Scientist: The target is a TetR family transcriptional regulator from Archaeoglobales, possibly just one domain of it: MDSLFKKKLDRLVEIIEEDDLPFKSKDFKLGLLYGYYWAFIELFFSRKPNEEEKRDFVKYIENLKFKA

The starting nanobody, numbered sequentially along its chain, is: QVQLVESGGGLVQAGGSLRLSCAASGRTSDIRSMGWFRQAQGKEREFVATITLKYGIEYYTNSVKGRFTISRDDATNTVYLQMNSLKPEDTAIYYCAALVIRPYGSPPRGGYPYYWGQGTQVTVSS

A model of the two together, with the target as the first chain:
């Protein structure tokens, strides 16, 4: 995974973890991350992610652990 | 600043279909994605589907893949959830969510940039 790409994902996870969320389940937090990350990419790069970026995101999500 | 109104919920038999709608109003120019979450009685709210509003990038939770389709109307800041092959376990209140990102302004609330609708009940009978 590209280091800038990973850095952006790690930052978004930190933001989600720092918020006073009404629900703490992994599925709820992943839903927020899905919406946030792809919208962030669209805003700042003005393009769709390529297929490698999509695969890297899926791999990142599969290995992600939220703090308790 | 952003208001979301869900509609289209109701009672349906297992195997049936429903189409949910969510219309956004207010300060909608910075909405970057919209999506659906659901909450069954006694359970925490869970993710269902999301779509980005510029390029239409879609994500679904695994339990609804192949049965549910999220879509958007570019002109009206409205998203839809087409729910096919409904099962009793799909019974829940379905909430619309809108994500706001302002590239040059403050976040809407401390980095938690989601607005929520009041929800619409979907009940699937066996």
């Amino acid at each position: 995974m590209d280091s800038l790409f990973k850095k952006k994902l790690d930052r978004l996870v930190e933001i989600i973890e720092e918020d006073d969320l009404p629900f703490k389940s992994k599925d709820f937090k992943l839903g927020l991350l899905y919406g946030y990350y792809w919208a962030f990419i669209e805003l700042f790069f003005s393009r769709k992610p390529n297929e490698e970026e999509k695969r890297d995101f899926v791999k990142y999500i599969e290995n992600l652990k939220f703090k308790a | 600043q952003v208001q979301l109104v869900e509609s289209g919920g109701g009672l349906v038999q297992a195997g049936g279909s429903l189409r949910l709608s969510c219309a956004a109003s207010g300060r909608t120019s910075d909405i970057r994605s919209m999506g659906w979450f659901r909450q069954a009685q006694g359970k925490e709210r869970e993710f269902v589907a999301t779509i980005t509003l510029k390029y239409g990038i879609e994500y679904y939770t695994n339990s609804v893949k192949g049965r549910f389709t999220i879509s958007r109307d570019d002109a009206t800041n409205t998203v839809y959830l087409q729910m096919n092959s409904l099962k009793p376990e799909d019974t829940a209140i379905y909430y619309c969510a809108a994500l706001v990102i302002r590239p040059y302004g403050s976040p809407p609330r401390g980095g938690y940039p989601y607005y929520w609708g009041q929800g619409t009940q979907v009940t699937v009978s066996s």

Colleague: All structures and binding outcomes here are computed predictions, with no measurements behind them.

Scientist: The first design changes the binder's Ile57 to Thr and Ile101 to Met. In CDR2, Ile57 touches the target's Trp38, Glu42 and Pro49; in CDR3, Ile101 touches its Ala39, Phe40 and Leu43. Should these mutations be avoided?

Colleague: No, they boost predicted binding, and both carry forward. Thr57 hydrogen-bonds to Glu42, while the longer Met101 also reaches the target's Tyr36. Either could explain the gain.

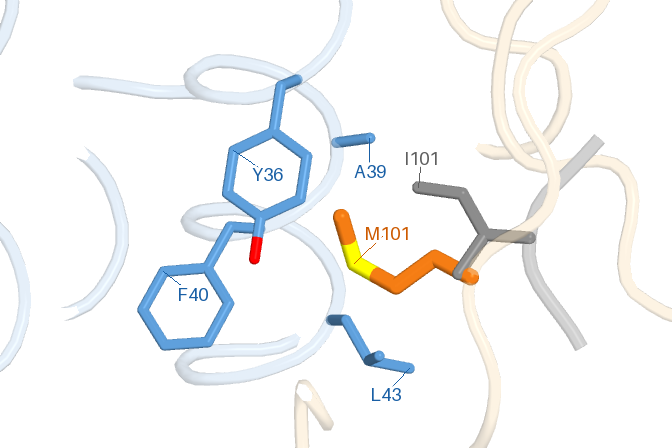
Ile101 to Met beside Tyr36, Ala39, Phe40 and Leu43, with the old side chain gray, the new one orange and target residues blue. Only one of the repeated predictions is pictured each time, with dashes for its possible hydrogen bonds; some don't hold up in repeat predictions, and the text doesn't count them.

Scientist: Next come Arg32 to Ala and Thr52 to Leu. Arg32, in CDR1, grazes the target's Ala39 and Leu43. Thr52, in CDR2, rests on its Trp38 and hydrogen-bonds to its Glu42. Are they tolerated?

Colleague: No, predicted affinity falls sharply. Ala32 only brushes Ala39. Leu52 gains contact with Ala39 but loses the hydrogen bond, and binder Thr57 leaves Trp38. Leucine may crowd this spot, though the mutations aren't separated.

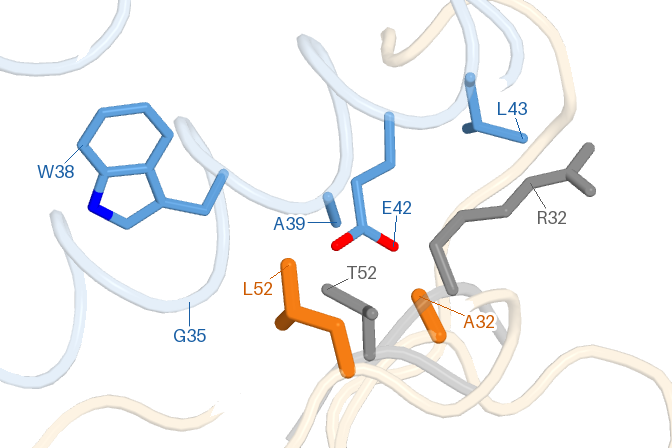
Thr52 to Leu and Arg32 to Ala, with target Trp38, Ala39, Glu42 and Leu43.

Scientist: Could Thr52 to Ile with Tyr114 to Arg boost binding? Thr52 has that Glu42 bond, while Tyr114, in CDR3, lies against the target's Leu32 and hydrogen-bonds to the backbone there and at Tyr36.

Colleague: No, predicted binding is far weaker, and no reliable pose emerges. Extra bulk at 52 or charge beside the greasy Leu32 could be responsible.

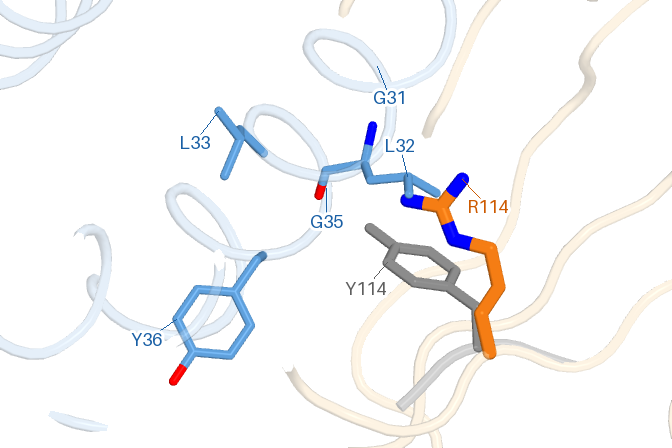
Tyr114 to Arg, overlaid on the earlier pose near target Leu32 and Tyr36.

Scientist: Pro108, in CDR3, has no consistent target contact. Does Pro108 to Leu weaken or strengthen the association?

Colleague: Neither, in the prediction, so proline stays. Leu108 meets the target's Leu12 and Ile15, but binder Pro113 loses Leu12, perhaps trading one hydrophobic contact for another.

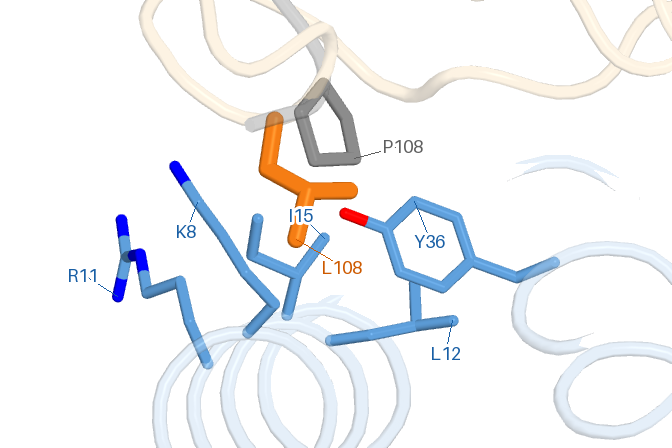
Pro108 to Leu, near target Leu12 and Ile15.

Scientist: Is binding lost with Thr52 to Gln alone, replacing the threonine against the target's Trp38 and Glu42?

Colleague: Yes, predicted binding declines steeply, with no dependable pose. Glutamine can form hydrogen bonds too, so its length is the likelier problem.

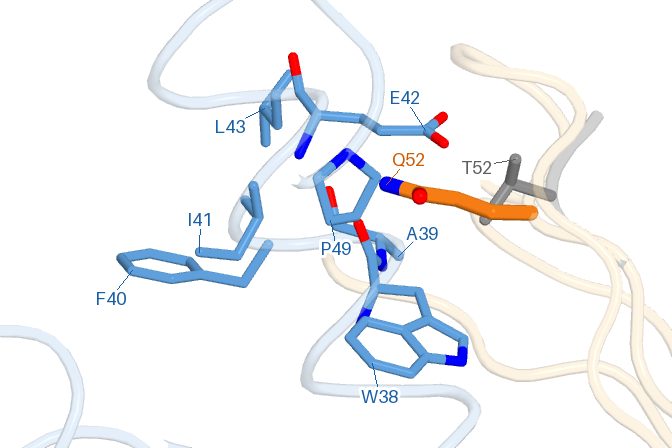
Thr52 to Gln, overlaid on the earlier pose near target Trp38, Ala39 and Glu42.

Scientist: Gly105, in CDR3, only skims the target's Lys8, Tyr36, Phe40 and Leu43. Should Gly105 to Leu be avoided?

Colleague: Not necessarily; it's predicted to be neutral, and isn't kept. Leu105 just grazes Lys8, apparently finding no pocket to fill.

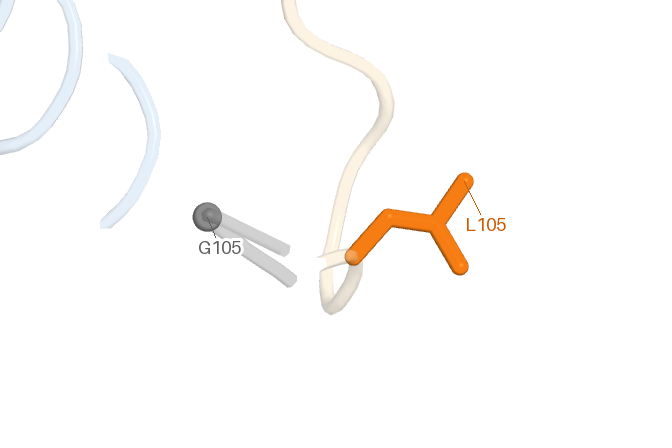
Gly105 to Leu, with the old binder overlaid on the new pose and no target residue near enough to draw.

Scientist: In CDR2, Tyr55 lies along the target's Glu42, Ser46, Arg47 and Lys48. Tyr59 covers its Tyr34 and Trp38, hydrogen-bonding to Tyr34. Are Tyr55 to Arg and Tyr59 to Gly tolerated together?

Colleague: No, computed affinity drops. Arg55 keeps the old contacts and adds a backbone hydrogen bond to Lys48, but Gly59 hardly reaches Tyr34. Losing the ring at 59 seems the likelier cost.

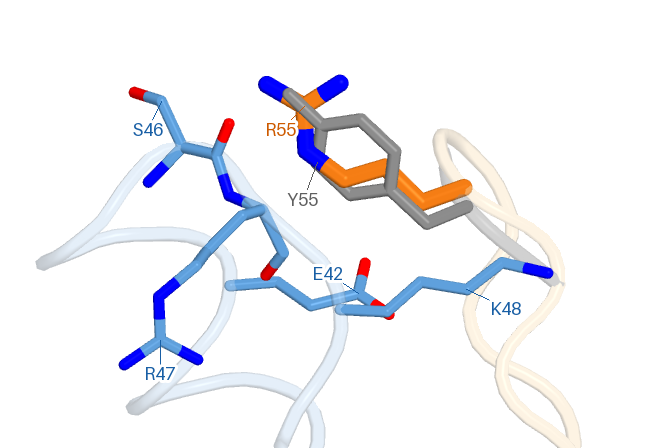
Tyr55 to Arg, beside target Glu42, Ser46, Arg47 and Lys48.

Scientist: Leu99, in CDR3, leans on the target's Tyr36. Could Leu99 to Asn boost binding?

Colleague: No, it's expected to reduce binding greatly, and the pose becomes uncertain. Burying a polar amide is costly, which probably makes it a poor substitute for leucine against that ring.

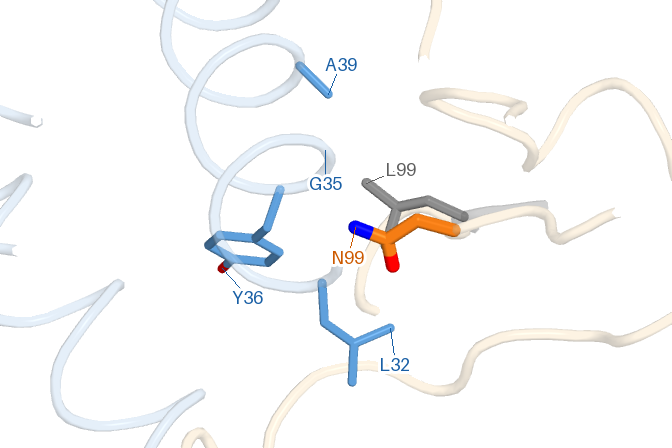
Leu99 to Asn, overlaid on the earlier pose near target Leu32, Gly35 and Tyr36.

Scientist: Now Arg32 to Lys and Thr52 to Ala. Arg32 skims the target's Ala39 and Leu43, and Thr52 still bonds to its Glu42. Does this weaken or strengthen the association?

Colleague: It strengthens the predicted association, and this becomes the running best. Lys32 settles against Leu43, and Ala52 fits against Trp38, Ala39 and Glu42 without the hydrogen bond. Small size seems to matter more than that bond, though Lys32 may share the credit.

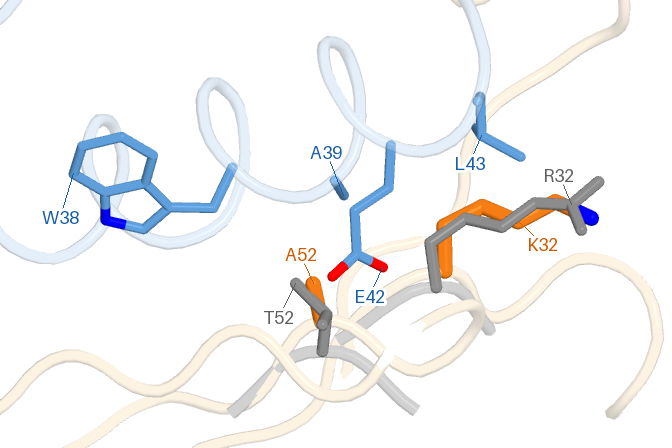
Thr52 to Ala and Arg32 to Lys, with target Trp38, Ala39, Glu42 and Leu43.

Scientist: Is binding lost with Tyr59 to Leu and Tyr114 to Asp? Tyr59 touches the target's Tyr34 and Trp38; Tyr114 touches its Leu32 and bonds to that backbone.

Colleague: Yes, modelled binding declines. Leu59 retains both neighbors, while Asp114 gives up Leu32 for a hydrogen bond to the target's Tyr36. Uncovering Leu32 may hurt, as may losing the ring at 59.

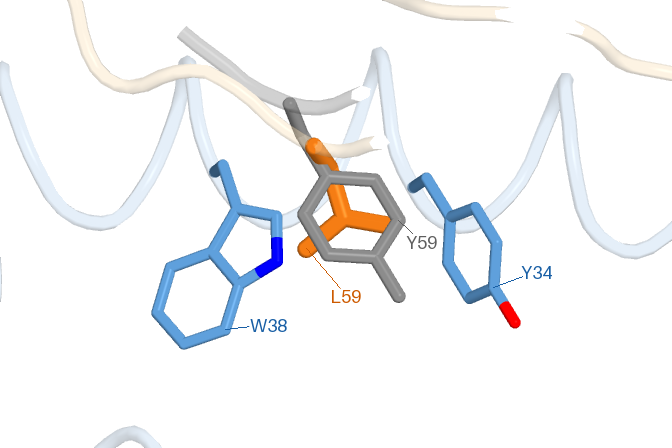
Tyr59 to Leu, beside target Tyr34 and Trp38.

Scientist: Thr57 touches the target's Trp38 and Pro49, and bonds to its Glu42 through both side chain and backbone. Should Thr57 to Glu be avoided?

Colleague: Yes, predicted binding drops heavily. Glu57 keeps the packing and forms a salt bridge with the target's Lys54, but both Glu42 bonds vanish. Placing one acid near another probably outweighs the new bridge.

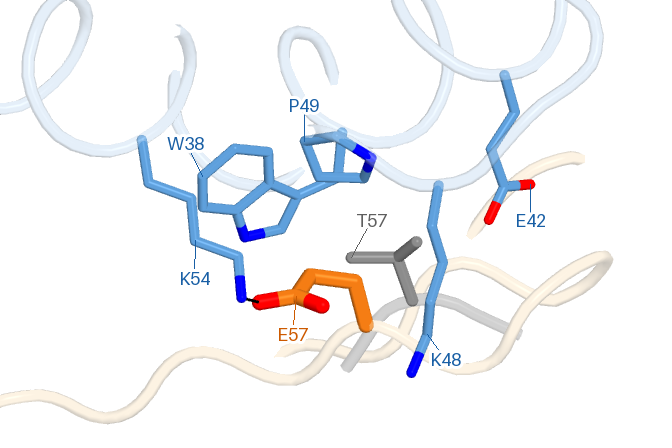
Thr57 to Glu, among target Trp38, Glu42, Pro49 and Lys54.

Scientist: Tyr55 now lies along the target's Glu42, Ser46 and Arg47, hydrogen-bonding to the first two. Is Tyr55 to Asp tolerated?

Colleague: No, much of the predicted affinity is lost, and no convincing pose remains. Aspartate offers little packing surface and may repel Glu42.

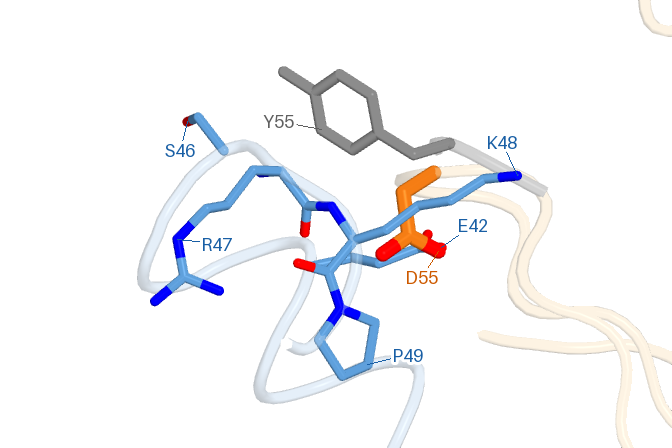
Tyr55 to Asp, overlaid on the earlier pose near target Glu42, Ser46 and Arg47.

Scientist: Could Tyr55 to Asp boost binding when paired with Ser106 to Ala? Ser106, in CDR3, hydrogen-bonds to the target's Lys8.

Colleague: No, predicted binding is again far weaker, without a trustworthy pose. Asp55 does that by itself, so we learn little about Ala106.

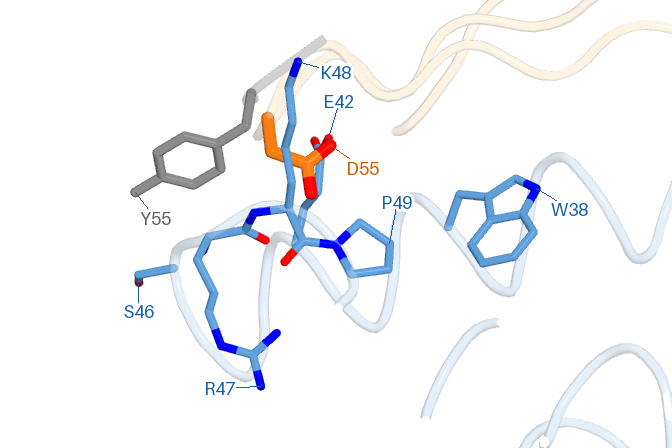
Tyr55 to Asp, overlaid on the earlier pose near target Trp38, Glu42 and Arg47.

Scientist: Tyr59 sits on the target's Tyr34 and Trp38, and Gly105's backbone now bonds to its Tyr36. Do Tyr59 to Asn and Gly105 to Ala weaken or strengthen the association?

Colleague: They're predicted to weaken it. Asn59 keeps only Tyr34, and Ala105 has no lasting contact. Since 105 accepted leucine earlier, I suspect the smaller, polar residue at 59.

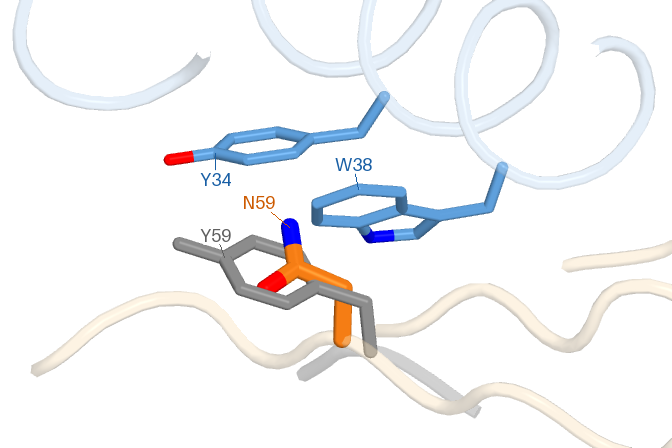
Tyr59 to Asn, beside target Tyr34 and Trp38.

Scientist: Is binding lost with Thr57 to Asn and Tyr59 to Met? Both old residues touch the target's Trp38, and Thr57 holds its Glu42.

Colleague: Yes, computed binding falls a long way. Met59 keeps its neighbors and reaches the target's Phe57, but Asn57 makes neither Glu42 bond. That echoes Glu57, pointing to position 57 without proving it.

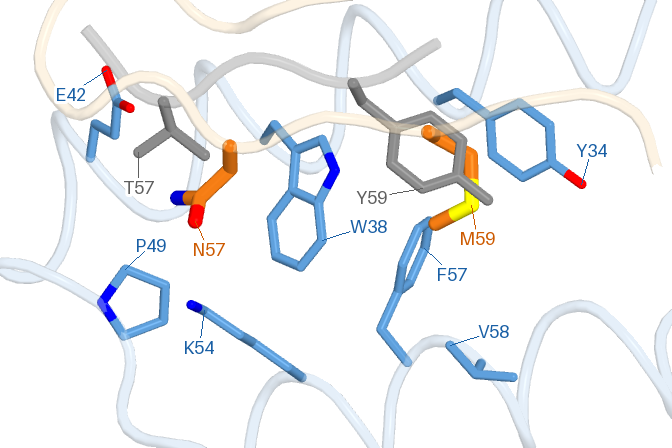
Thr57 to Asn and Tyr59 to Met, with target Tyr34, Trp38, Glu42 and Phe57.

Scientist: Should Tyr59 to Trp be avoided? It replaces the ring against the target's Tyr34 and Trp38.

Colleague: No, it boosts predicted binding, giving a new running best. Trp59 keeps both contacts and extends to the target's Lys54, Phe57 and Val58. The larger ring likely covers more of this mostly hydrophobic patch.

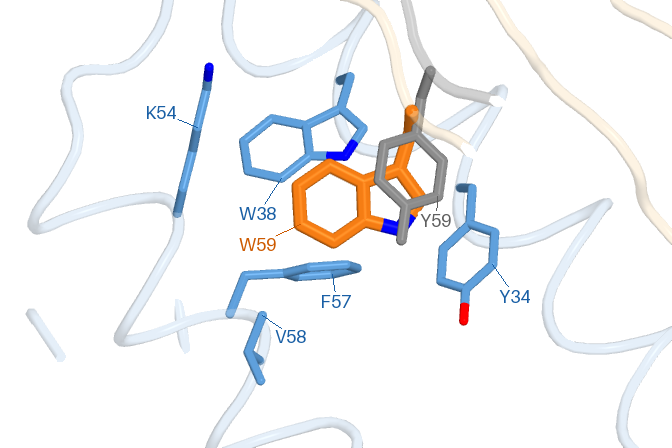
Tyr59 to Trp, among target Tyr34, Trp38, Lys54, Phe57 and Val58.

Scientist: Are Tyr55 to Phe and Pro113 to Ile tolerated? Tyr55 touches the target's Glu42, Ser46 and Arg47, bonding to Ser46's backbone. Pro113, in CDR3, now has no stable contact.

Colleague: Yes, predicted affinity even improves, and both carry forward. Phe55 keeps the packing and its backbone bond to Glu42, so the lost Ser46 bond looks dispensable. Ile113 makes no stable contact either. These contacts don't readily explain the gain.

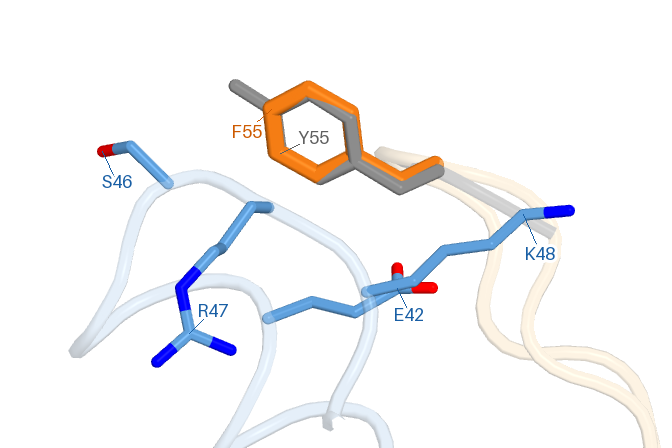
Tyr55 to Phe, beside target Glu42, Ser46, Arg47 and Lys48.

Scientist: Could Trp59 to Tyr with Tyr114 to Arg boost binding? Trp59 spans the target's patch from Tyr34 to Val58, and Tyr114 rests on its Leu32.

Colleague: No, it's expected to reduce binding. Arg114 still touches Leu32, forms a salt bridge with the target's Asp19 and bonds to its Tyr36, but Tyr59 touches only Tyr34. The shrunken contact at 59 is the likelier cause, given tryptophan's earlier advantage.

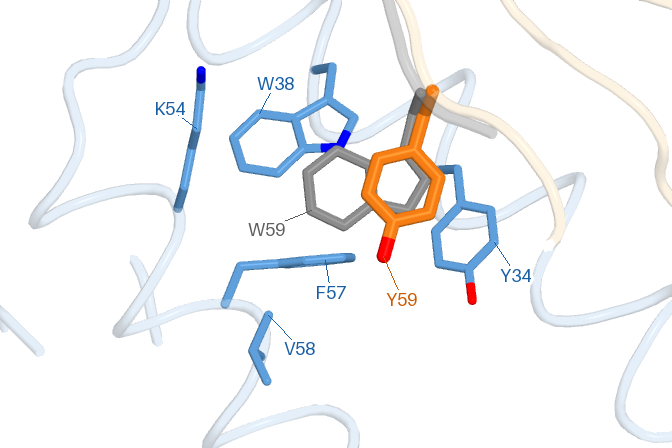
Trp59 to Tyr, among target Tyr34, Trp38, Lys54, Phe57 and Val58.

Scientist: Which design is best overall?

Colleague: The one carrying Lys32, Ala52, Phe55, Thr57, Trp59, Met101 and Ile113. It has a confidently modelled interface and far better predicted binding than the start: QVQLVESGGGLVQAGGSLRLSCAASGRTSDIKSMGWFRQAQGKEREFVATIALKFGTEWYTNSVKGRFTISRDDATNTVYLQMNSLKPEDTAIYYCAALVMRPYGSPPRGGYIYYWGQGTQVTVSS

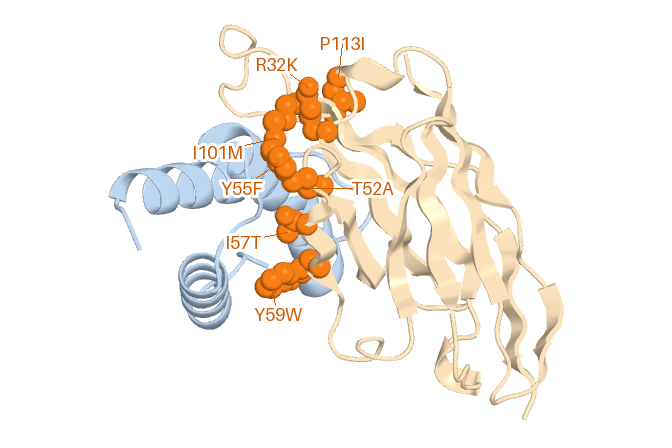
The final complex, with the target pale blue, the binder pale orange and side chains that differ from the start as orange spheres.

Scientist: So what does this target want from a binder?

Colleague: The predictions favor broad hydrophobic coverage with a few well-placed hydrogen bonds. In CDR2, that means a small residue at 52, a ring at 55, threonine at 57 to bond with the target's Glu42, and tryptophan at 59 over its aromatic patch. In CDR3, Leu99 and Met101 cover the target's Tyr36, and Tyr114 covers its Leu32. Framework residues Phe37, Arg45, Phe47 and Trp116 lie across the target's Phe23, Phe28, Leu32 and Tyr34, though none is varied here.

The predictions argue against bulk at 52, acids at 55 or 57, asparagine at 99 and probably anything smaller at 59. Leucine at 105 or 108 brings no predicted gain, and an added salt bridge doesn't appear to repay lost packing or lost bonds to Glu42.